Biochemist: The binder covers a mostly loop-built surface of a Pseudoalteromonas tRNA1(Val) (adenine(37)-N6)-methyltransferase, spanning the enzyme's N-terminal stretch and segments near its C-terminus.

The target is: MSGFTFKQFHINHDKCAMKVGTDGILLGAWAPLEGANKALDIGTGTGLIALMLKQRAPSLVITAVEIDNDAFLQAKENISASPWQDIGVWQGNIKEFHKDTAFDLIVSNPPFFNDSLKSDNAQRMTARHTDGLSFDSLCAKAASLLSEKGRFCVVLPTTELSRFESAADNANLKITKKQWVFTSKKKAAKRVLMCLAHKNELQALVEEELVIHAESGEYSTAYKQLCRDFYLNF

The starting binder, an 81-residue minibinder, is: MLSRRERRAAIARLRRIYRRYRRRRDRSPFERRIMRLIRELIRELRNGHDFDVDYLSGINEDDDDDDDFLIPHMQQQLRRR

Backbone model:
């Protein structure tokens, strides 16, 4: 069986083009949960982030949205096999998603093109399936669904940051937190984790750094602490 | 659950990733750790051990952006033996 085993649940990804990877794990482990009662996972894929959030806060009411049928079925399978079977999964275009109530936390690991691995046709086709969900559409929809004090959290390659910042500004969202993520201190940050809020929030931008591997080549203390409840041997 | 064809393909892909690191002039301790784990995985595959290699099919052999997930994936596979 393909997939990745965590301490409390397993993710199969044989039906999903987007496999378990560092970006989803980082966002799922990092997203701030303080005060959150309702969460939305946009583009849930395998359900990884939704399951991670549920493990961290079992009382959190989570809705997961996915447009791709194979990914939707994969997410339902993974959730059904987990200890937290009450995560709601909705198949559809997030642009058509509507709720009477707002969400305190919205998370998304949006797909993007990468010159390296993601040049194969299958991964490009998956990214094209979210083609109607530009950063502008994502930010606008997130803003419309976000509660007054809510947080919208994403993980992105640093090369996409400028484009995303423009989309966030157009949706009247501001960045309140950036976590720059380095594989090691000798490399430039390749990823950024961000939280956004409505522009009228009085909250100064906080910037922090996370280094995954210490100079020794071992996992850093910070990364081990972040992921200790998930990776089997942390 | 690996067929002979799947096993050979996994070994070939691991060798290509390994060669990418071998070409580097100043390898970091992180990169050396990846190289050691790859060699151990290849050895286990040659010895007939079965593990999930599906993640490897999605890794870009010419770019190390996803390499920080290689270590936990490889460690999980090696500990199953």
């Amino acid at each position: 069986m393909s997939g990745f085993t965590f301490k409390q649940f397993h993710i199969n990804h044989d039906k999903c083009a987007m496999k378990v990877g560092t970006d989803g794990i980082l966002l799922g482990a990092w997203a701030p949960l303080e005060g959150a009662n309702k969460a939305l996972d946009i583009g849930t894929g395998t359900g990884l982030i939704a399951l991670m959030l549920k493990q961290r806060a079992p009382s959190l009411v989570i809705t997961a949205v996915e447009i791709d049928n194979d990914a939707f079925l994969q997410a339902k399978e993974n959730i059904s096999a987990s200890p937290w079977q009450d995560i709601g999964v909705w198949q559809g275009n997030i642009k058509e998603f509507h709720k009477d109530t707002a969400f305190d936390l919205i998370v998304s690991n949006p797909p993007f093109f990468n010159d390296s691995l993601k040049s194969d046709n299958a991964q490009r086709m998956t990214a094209r399936h979210t083609d109607g969900l530009s950063f502008d559409s994502l930010c606008a929809k997130a803003a419309s669904l976000l509660s007054e004090k809510g947080r919208f959290c994403v993980v992105l390659p640093t090369t996409e940051l400028s484009r995303f910042e423009s989309a966030a500004d157009n949706a009247n969202l501001k960045i309140t937190k950036k976590q720059w993520v380095f594989t090691s201190k000798k490399k430039a940050a390749k990823r950024v984790l961000m939280c956004l809020a409505h522009k009228n929030e009085l909250q100064a931008l906080v910037e922090e750094e996370l280094v995954i591997h210490a100079e020794s080549g071992e996992y850093s203390t910070a990364y081990k602490q972040l992921c200790r409840d998930f990776y089997l041997n942390f | 659950m690996l067929s002979r064809r799947e096993r050979r393909a996994a070994i070939a892909r691991l060798r290509r990733i390994y060669r990418r690191y071998r070409r580097r002039r100043d390898r970091s301790p992180f990169e050396r750790r990846i190289m050691r784990l790859i060699r151990e995985l290849i050895r286990e595959l040659r010895n007939g051990h079965d593990f999930d290699v599906d993640y490897l099919s999605g890794i870009n052999e010419d770019d190390d952006d996803d390499d920080d997930f290689l270590i936990p994936h490889m460690q999980q596979q090696l500990r199953r033996r």

Structural biologist: Every structure here is modelled, and every verdict on binding is a prediction from that model, not a measurement. Each candidate is built from, and compared with, the best design so far, the reference.

Biochemist: In binder helix 4, Gln76 rests against target Phe4 and Thr5, hydrogen-bonding to the Thr5 backbone. Does Q76K qualify as an improvement?

Structural biologist: It doesn't; predicted binding goes down. The model finds no reliable placement for this candidate. Lysine may be a poor stand-in for a neutral amide beside that backbone.

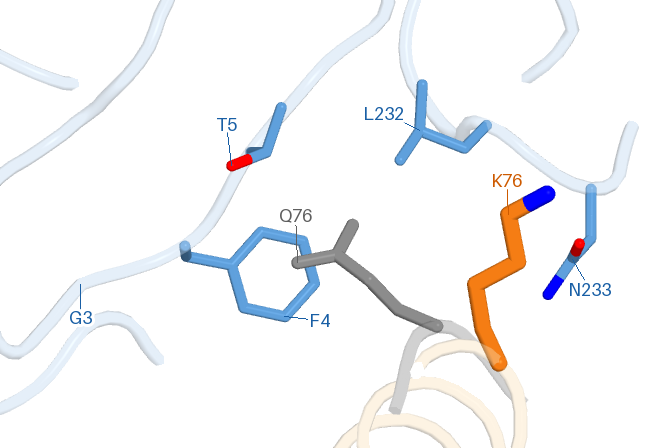
Q76K near target Phe4 and Thr5, with the old side chain gray, the new one orange and target residues blue. Only one of the repeated predictions is pictured each time, with dashes for its possible hydrogen bonds; a bond that most other predictions lack is treated as absent in the text.

Biochemist: Binder Asp63, in a loop, has no lasting target contact. Does D63E help or hurt?

Structural biologist: Neither, by prediction. Glutamate only grazes target Ser116, so the extra reach seems to find little of use.

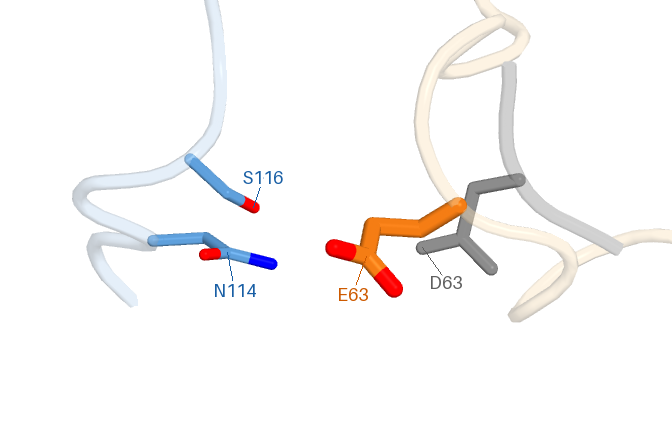
D63E with target Asn114 and Ser116.

Biochemist: In binder helix 4, Ile71 brushes target His213 and Tyr219, and Arg79 brushes target Asn233. Might I71N+R79K bind more poorly?

Structural biologist: Yes, poorer binding is expected. No dependable pose emerges, and such light original contacts don't explain why. Neither substitution can be singled out.

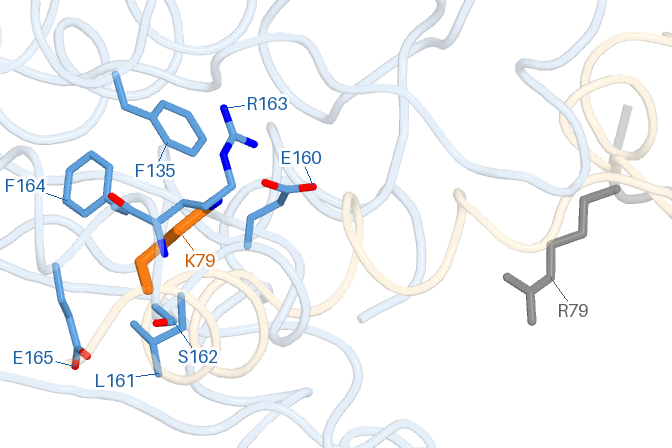
R79K, laid onto the earlier design's pose, with target Phe135 and Glu160 through Glu165.

Biochemist: Pro72, in the same binder helix, sits against target Tyr231. Does P72L make binding better?

Structural biologist: Yes, predicted binding goes up, and this becomes the reference. Leucine keeps target Tyr231 and also reaches Phe4 and Tyr219. A larger nonpolar side chain probably fills this aromatic patch better, and leucine is also kinder to a helix than proline.

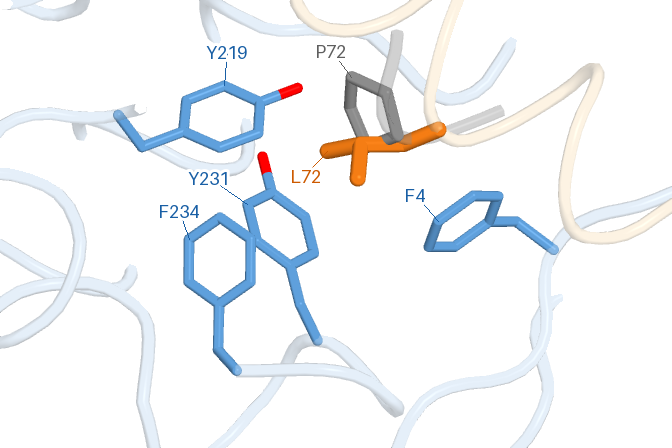
P72L among target Phe4, Tyr219, Tyr231 and Phe234.

Biochemist: Binder Ile71 now skims target Tyr219, while binder Gln76 still holds target Phe4 and Thr5. Does binding go down with I71R+Q76Y?

Structural biologist: Yes, the predicted drop is large, and the model cannot place the binder with confidence. Both side chains grow, and position 76 loses its amide, so crowding or a lost hydrogen bond is plausible. Their effects can't be separated.

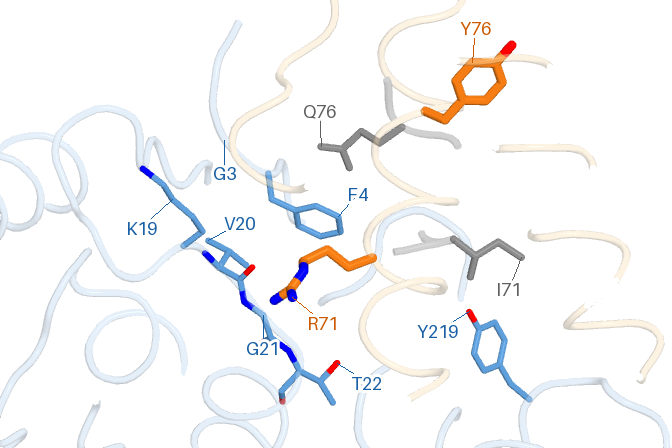
I71R+Q76Y, laid onto the earlier design's pose, with target Gly3, Phe4, Lys19 through Thr22 and Tyr219.

Biochemist: Phe69, in binder helix 4, nestles against target Phe4, Val20, Gly21 and Ile25. Would F69M lose grip?

Structural biologist: No, its modelled grip stays about the same. Methionine leaves that patch for target Lys19, while binder Arg33 gains a hydrogen bond to the target's Gly217 backbone. The ring seems less essential than its contacts suggest. The reference keeps phenylalanine.

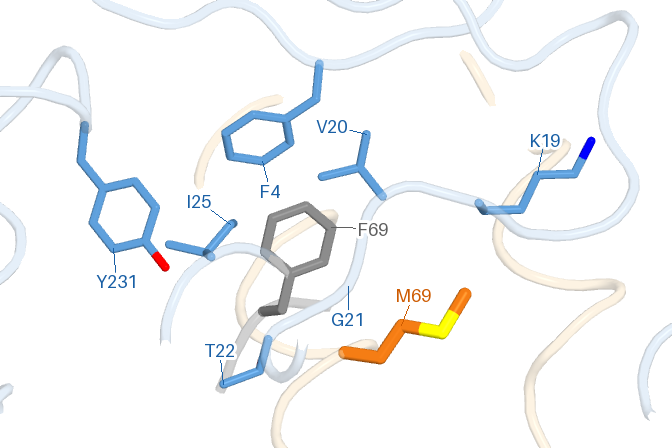
F69M with target Phe4, Lys19, Val20, Gly21 and Ile25.

Biochemist: Binder loop residue Arg24 lies near the like charge of target Lys187. Binder Asp54, in helix 3, hydrogen-bonds to target Ser2, and binder loop residue Asn60 touches target Leu117. Does R24E+D54L+N60L count as a gain?

Structural biologist: It doesn't; computed binding falls. Binder Glu24 forms a salt bridge with target Lys186, Leu54 meets target Asp14, and Leu60 finds no stable partner. The pose shifts, and binder Asp64 loses its bridge to target Lys187. The new charge pair apparently can't offset the other changes.

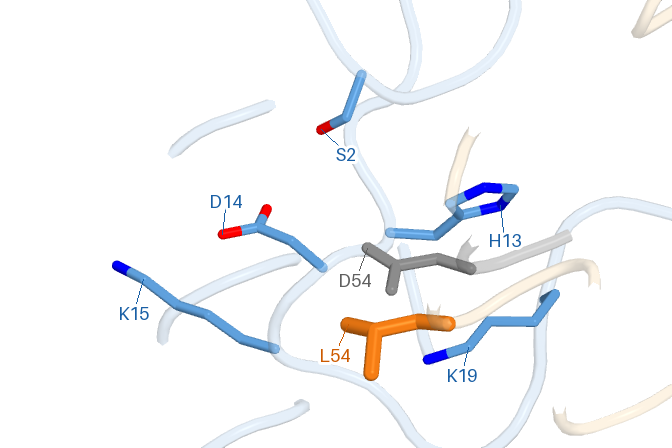
D54L with target Ser2, His13, Asp14, Lys15 and Lys19.

Biochemist: Binder Gln76 has its contacts with target Phe4 and Thr5, and binder Arg79 now hydrogen-bonds to target Asn233. Does Q76N+R79A help or hurt?

Structural biologist: It helps in the prediction, and both substitutions enter the reference. Asparagine retains target Phe4 and the Thr5 backbone bond, while alanine settles against target Leu232. The pose shifts. Shorter side chains may let the helix seat more comfortably, but the credit belongs to the pair.

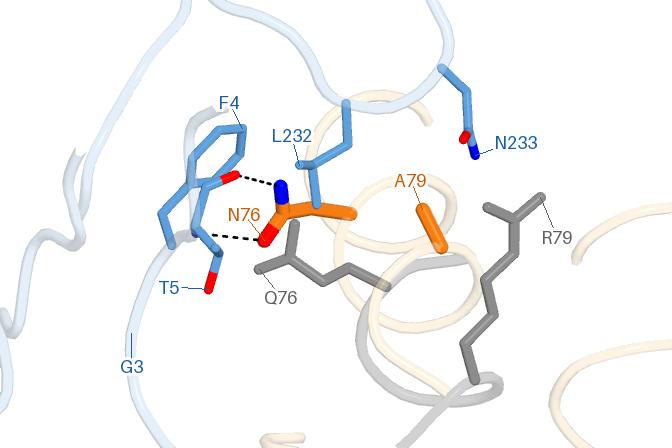
Q76N+R79A with target Gly3, Phe4, Thr5, Leu232 and Asn233.

Biochemist: In binder helix 2, Pro29 touches target Ser216, and Phe30 leans on target Thr183 and His213. Should P29Y+F30S bind more weakly?

Structural biologist: No, predicted binding is similar. Tyrosine lies against target Glu215 and Gly217 and hydrogen-bonds to the Glu215 backbone, while serine hardly reaches the phenylalanine's partners. A gain at one position may cancel a loss at the other.

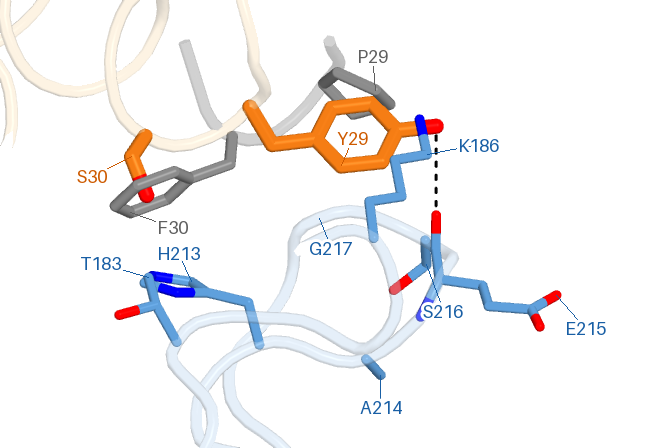
P29Y+F30S with target Thr183, Lys186 and His213 through Gly217.

Biochemist: Binder Leu72 is now surrounded by target Phe4, Gly21, Ile25 and Tyr231. Does L72E improve binding?

Structural biologist: No, it is predicted to bind worse. Glutamate hydrogen-bonds to target Thr22, Tyr223 and Tyr231 but gives up Phe4, Gly21 and Ile25. Those bonds probably don't repay the lost nonpolar contact and the cost of stripping water from a charge.

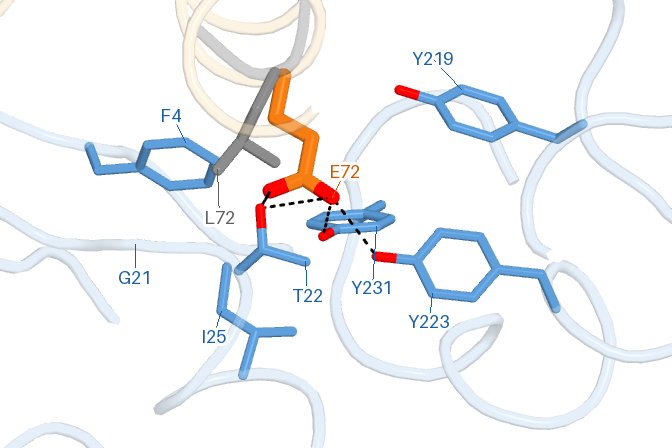
L72E with target Phe4, Gly21, Thr22, Ile25, Tyr223 and Tyr231.

Biochemist: Binder loop residue Asp66 has no consistent partner on the target. Does binding fall after D66E?

Structural biologist: No, it stays level in the model. Glutamate finds no partner either, and the charge is unchanged, which likely explains the indifference.

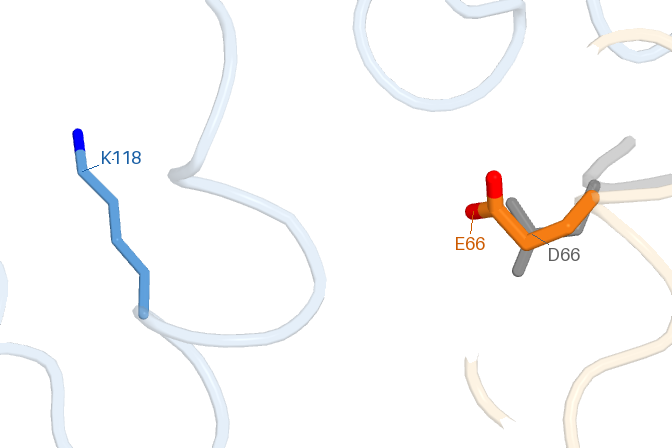
D66E with target Lys118.

Biochemist: Binder Asn76 touches target Phe4 and bonds to the target's Thr5 backbone. Would N76S loosen the grip?

Structural biologist: Yes, the predicted grip is far looser. Serine keeps the backbone bond but loses Phe4. The pose shifts, and binder Asp68 loses its salt bridge to target Arg191. The hydrogen bond alone seems insufficient; this position apparently needs enough side chain to meet the ring too.

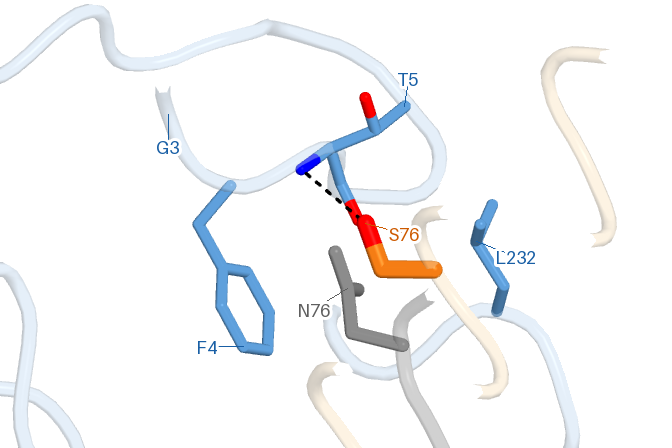
N76S with target Gly3, Phe4, Thr5 and Leu232.

Biochemist: Binder Phe30 still rests on target Thr183 and His213. Does F30Y make the cut as an improvement?

Structural biologist: It does; predicted binding rises, and this is the new reference. Tyrosine keeps both partners and adds target Ser184. The pose shifts, with binder Asp65 and Asp66 gaining salt bridges to target Lys187 and Arg191, though Asp68 loses its own. A hydroxyl-bearing ring may suit this polar edge better.

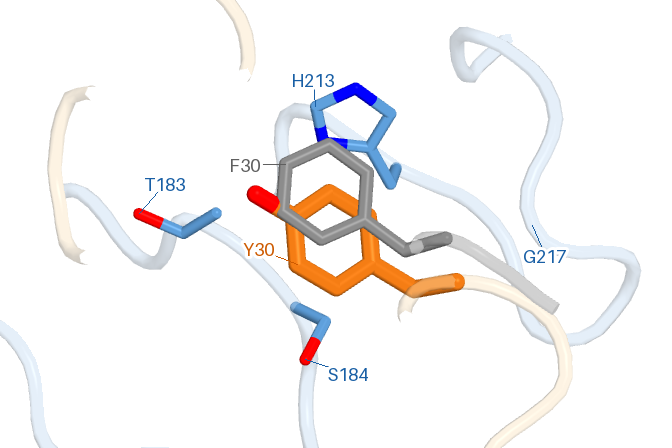
F30Y with target Thr183, Ser184, His213 and Gly217.

Biochemist: In the binder's loops, Asp52 lightly touches target Met1, Ser2, Gly3 and His13, and Asp64 pairs with target Lys187. Binder Phe69 contacts target Phe4, Val20, Gly21, Thr22, Ile25 and Tyr231. Does D52E+D64R+F69Y help or hurt?

Structural biologist: It hurts badly in the prediction. Binder Glu52 hydrogen-bonds to target His13 and the Gly3 backbone, but Arg64 loses the salt bridge, and Tyr69 only skims target Lys19 and Val20 as the pose shifts. Reversing a charge beside a lysine is a plausible culprit, as is the displaced ring, but neither is isolated.

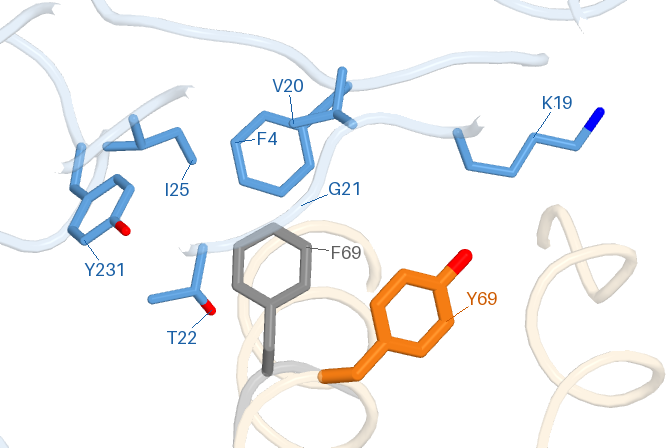
F69Y with target Phe4, Lys19, Val20, Gly21, Thr22, Ile25 and Tyr231.

Biochemist: Asp67, in binder helix 4, makes no regular target contact. Might D67G bind more poorly?

Structural biologist: No, similar binding is expected. Glycine makes no contact either. Binder Asp64 and Asp65 lose their bridges to target Lys187, while binder Arg33 gains hydrogen bonds to target His213 and the Gly217 backbone, perhaps evening things out.

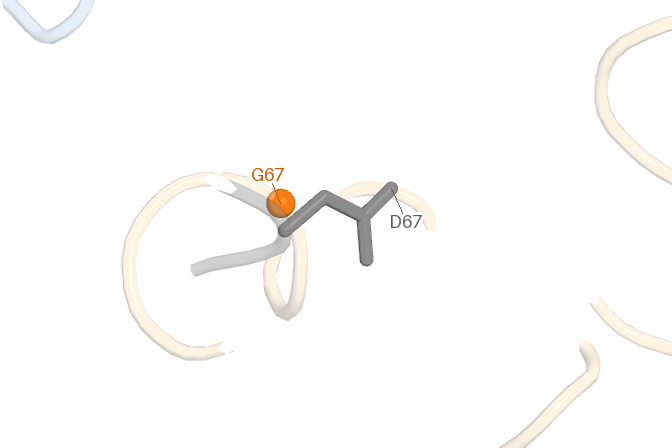
D67G, with no target residue close enough to be drawn.

Biochemist: Binder Asp63 and Ile71 currently have no settled target contacts, and binder Phe69 occupies its patch around target Phe4, Thr22 and Ile25. Does D63S+F69D+I71V bind better?

Structural biologist: Yes, computed binding goes up, and all three substitutions are kept. Binder Asp69 hydrogen-bonds to both the side chain and backbone of target Thr22. Ser63 stays free, and Val71 grazes target His213 and Tyr219. In the shifted pose, binder Tyr30 and Arg33 both hydrogen-bond to target His213. Polar anchoring may replace the ring's packing, though the gain can't be assigned to one substitution.

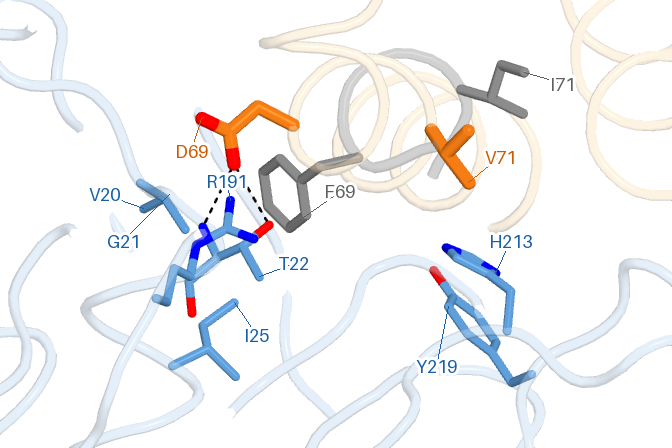
F69D+I71V with target Val20, Gly21, Thr22, Ile25, Arg191, His213 and Tyr219.

Biochemist: Which design is best overall?

Structural biologist: That last candidate, carrying F30Y+D63S+F69D+I71V+P72L+Q76N+R79A. It is predicted to bind far better than the start, with a confidently modelled interface.

Its sequence is: MLSRRERRAAIARLRRIYRRYRRRRDRSPYERRIMRLIRELIRELRNGHDFDVDYLSGINEDSDDDDDDLVLHMQNQLARR

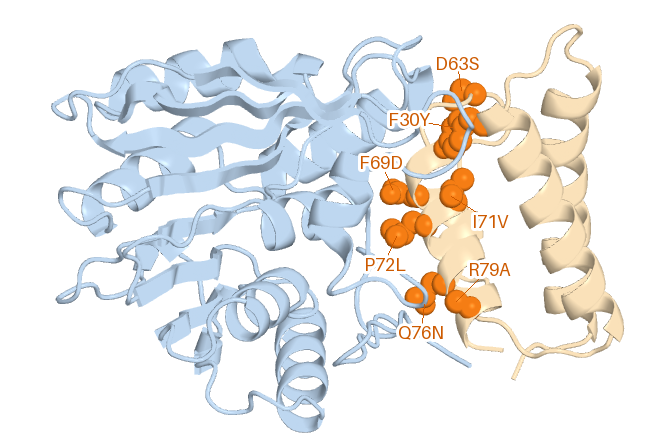
The whole final complex, with the target pale blue, the binder pale orange and side chains that differ from the start as orange spheres.

Biochemist: So what does this target want from a binder?

Structural biologist: The predictions favor an interface centred on binder helix 4. Position 72 suits a nonpolar leucine among target Phe4, Ile25 and Tyr231. Position 76 suits an amide that touches target Phe4 and bonds to the Thr5 backbone, with asparagine doing well alongside alanine at 79. Position 69 needn't be aromatic: aspartate bonding to target Thr22 features in the best design.

In binder helix 2, they favor tyrosine at 30 against target Thr183 and His213, supported in the final model by Arg33 and Arg36 pairing with target Glu218. Acidic binder residues 64 and 68 meet target Lys187 and Arg191, while binder Asp52 and Arg80 hold the target's N-terminal stretch.

They disfavor glutamate at binder position 72 and lysine or serine at 76. Tyrosine at 69 or 76, arginine at 64 and asparagine or arginine at 71 warrant caution, though these fare poorly only in combinations. Single substitutions at binder positions 63, 66 and 67, which lack firm partners, leave predicted binding about where it was.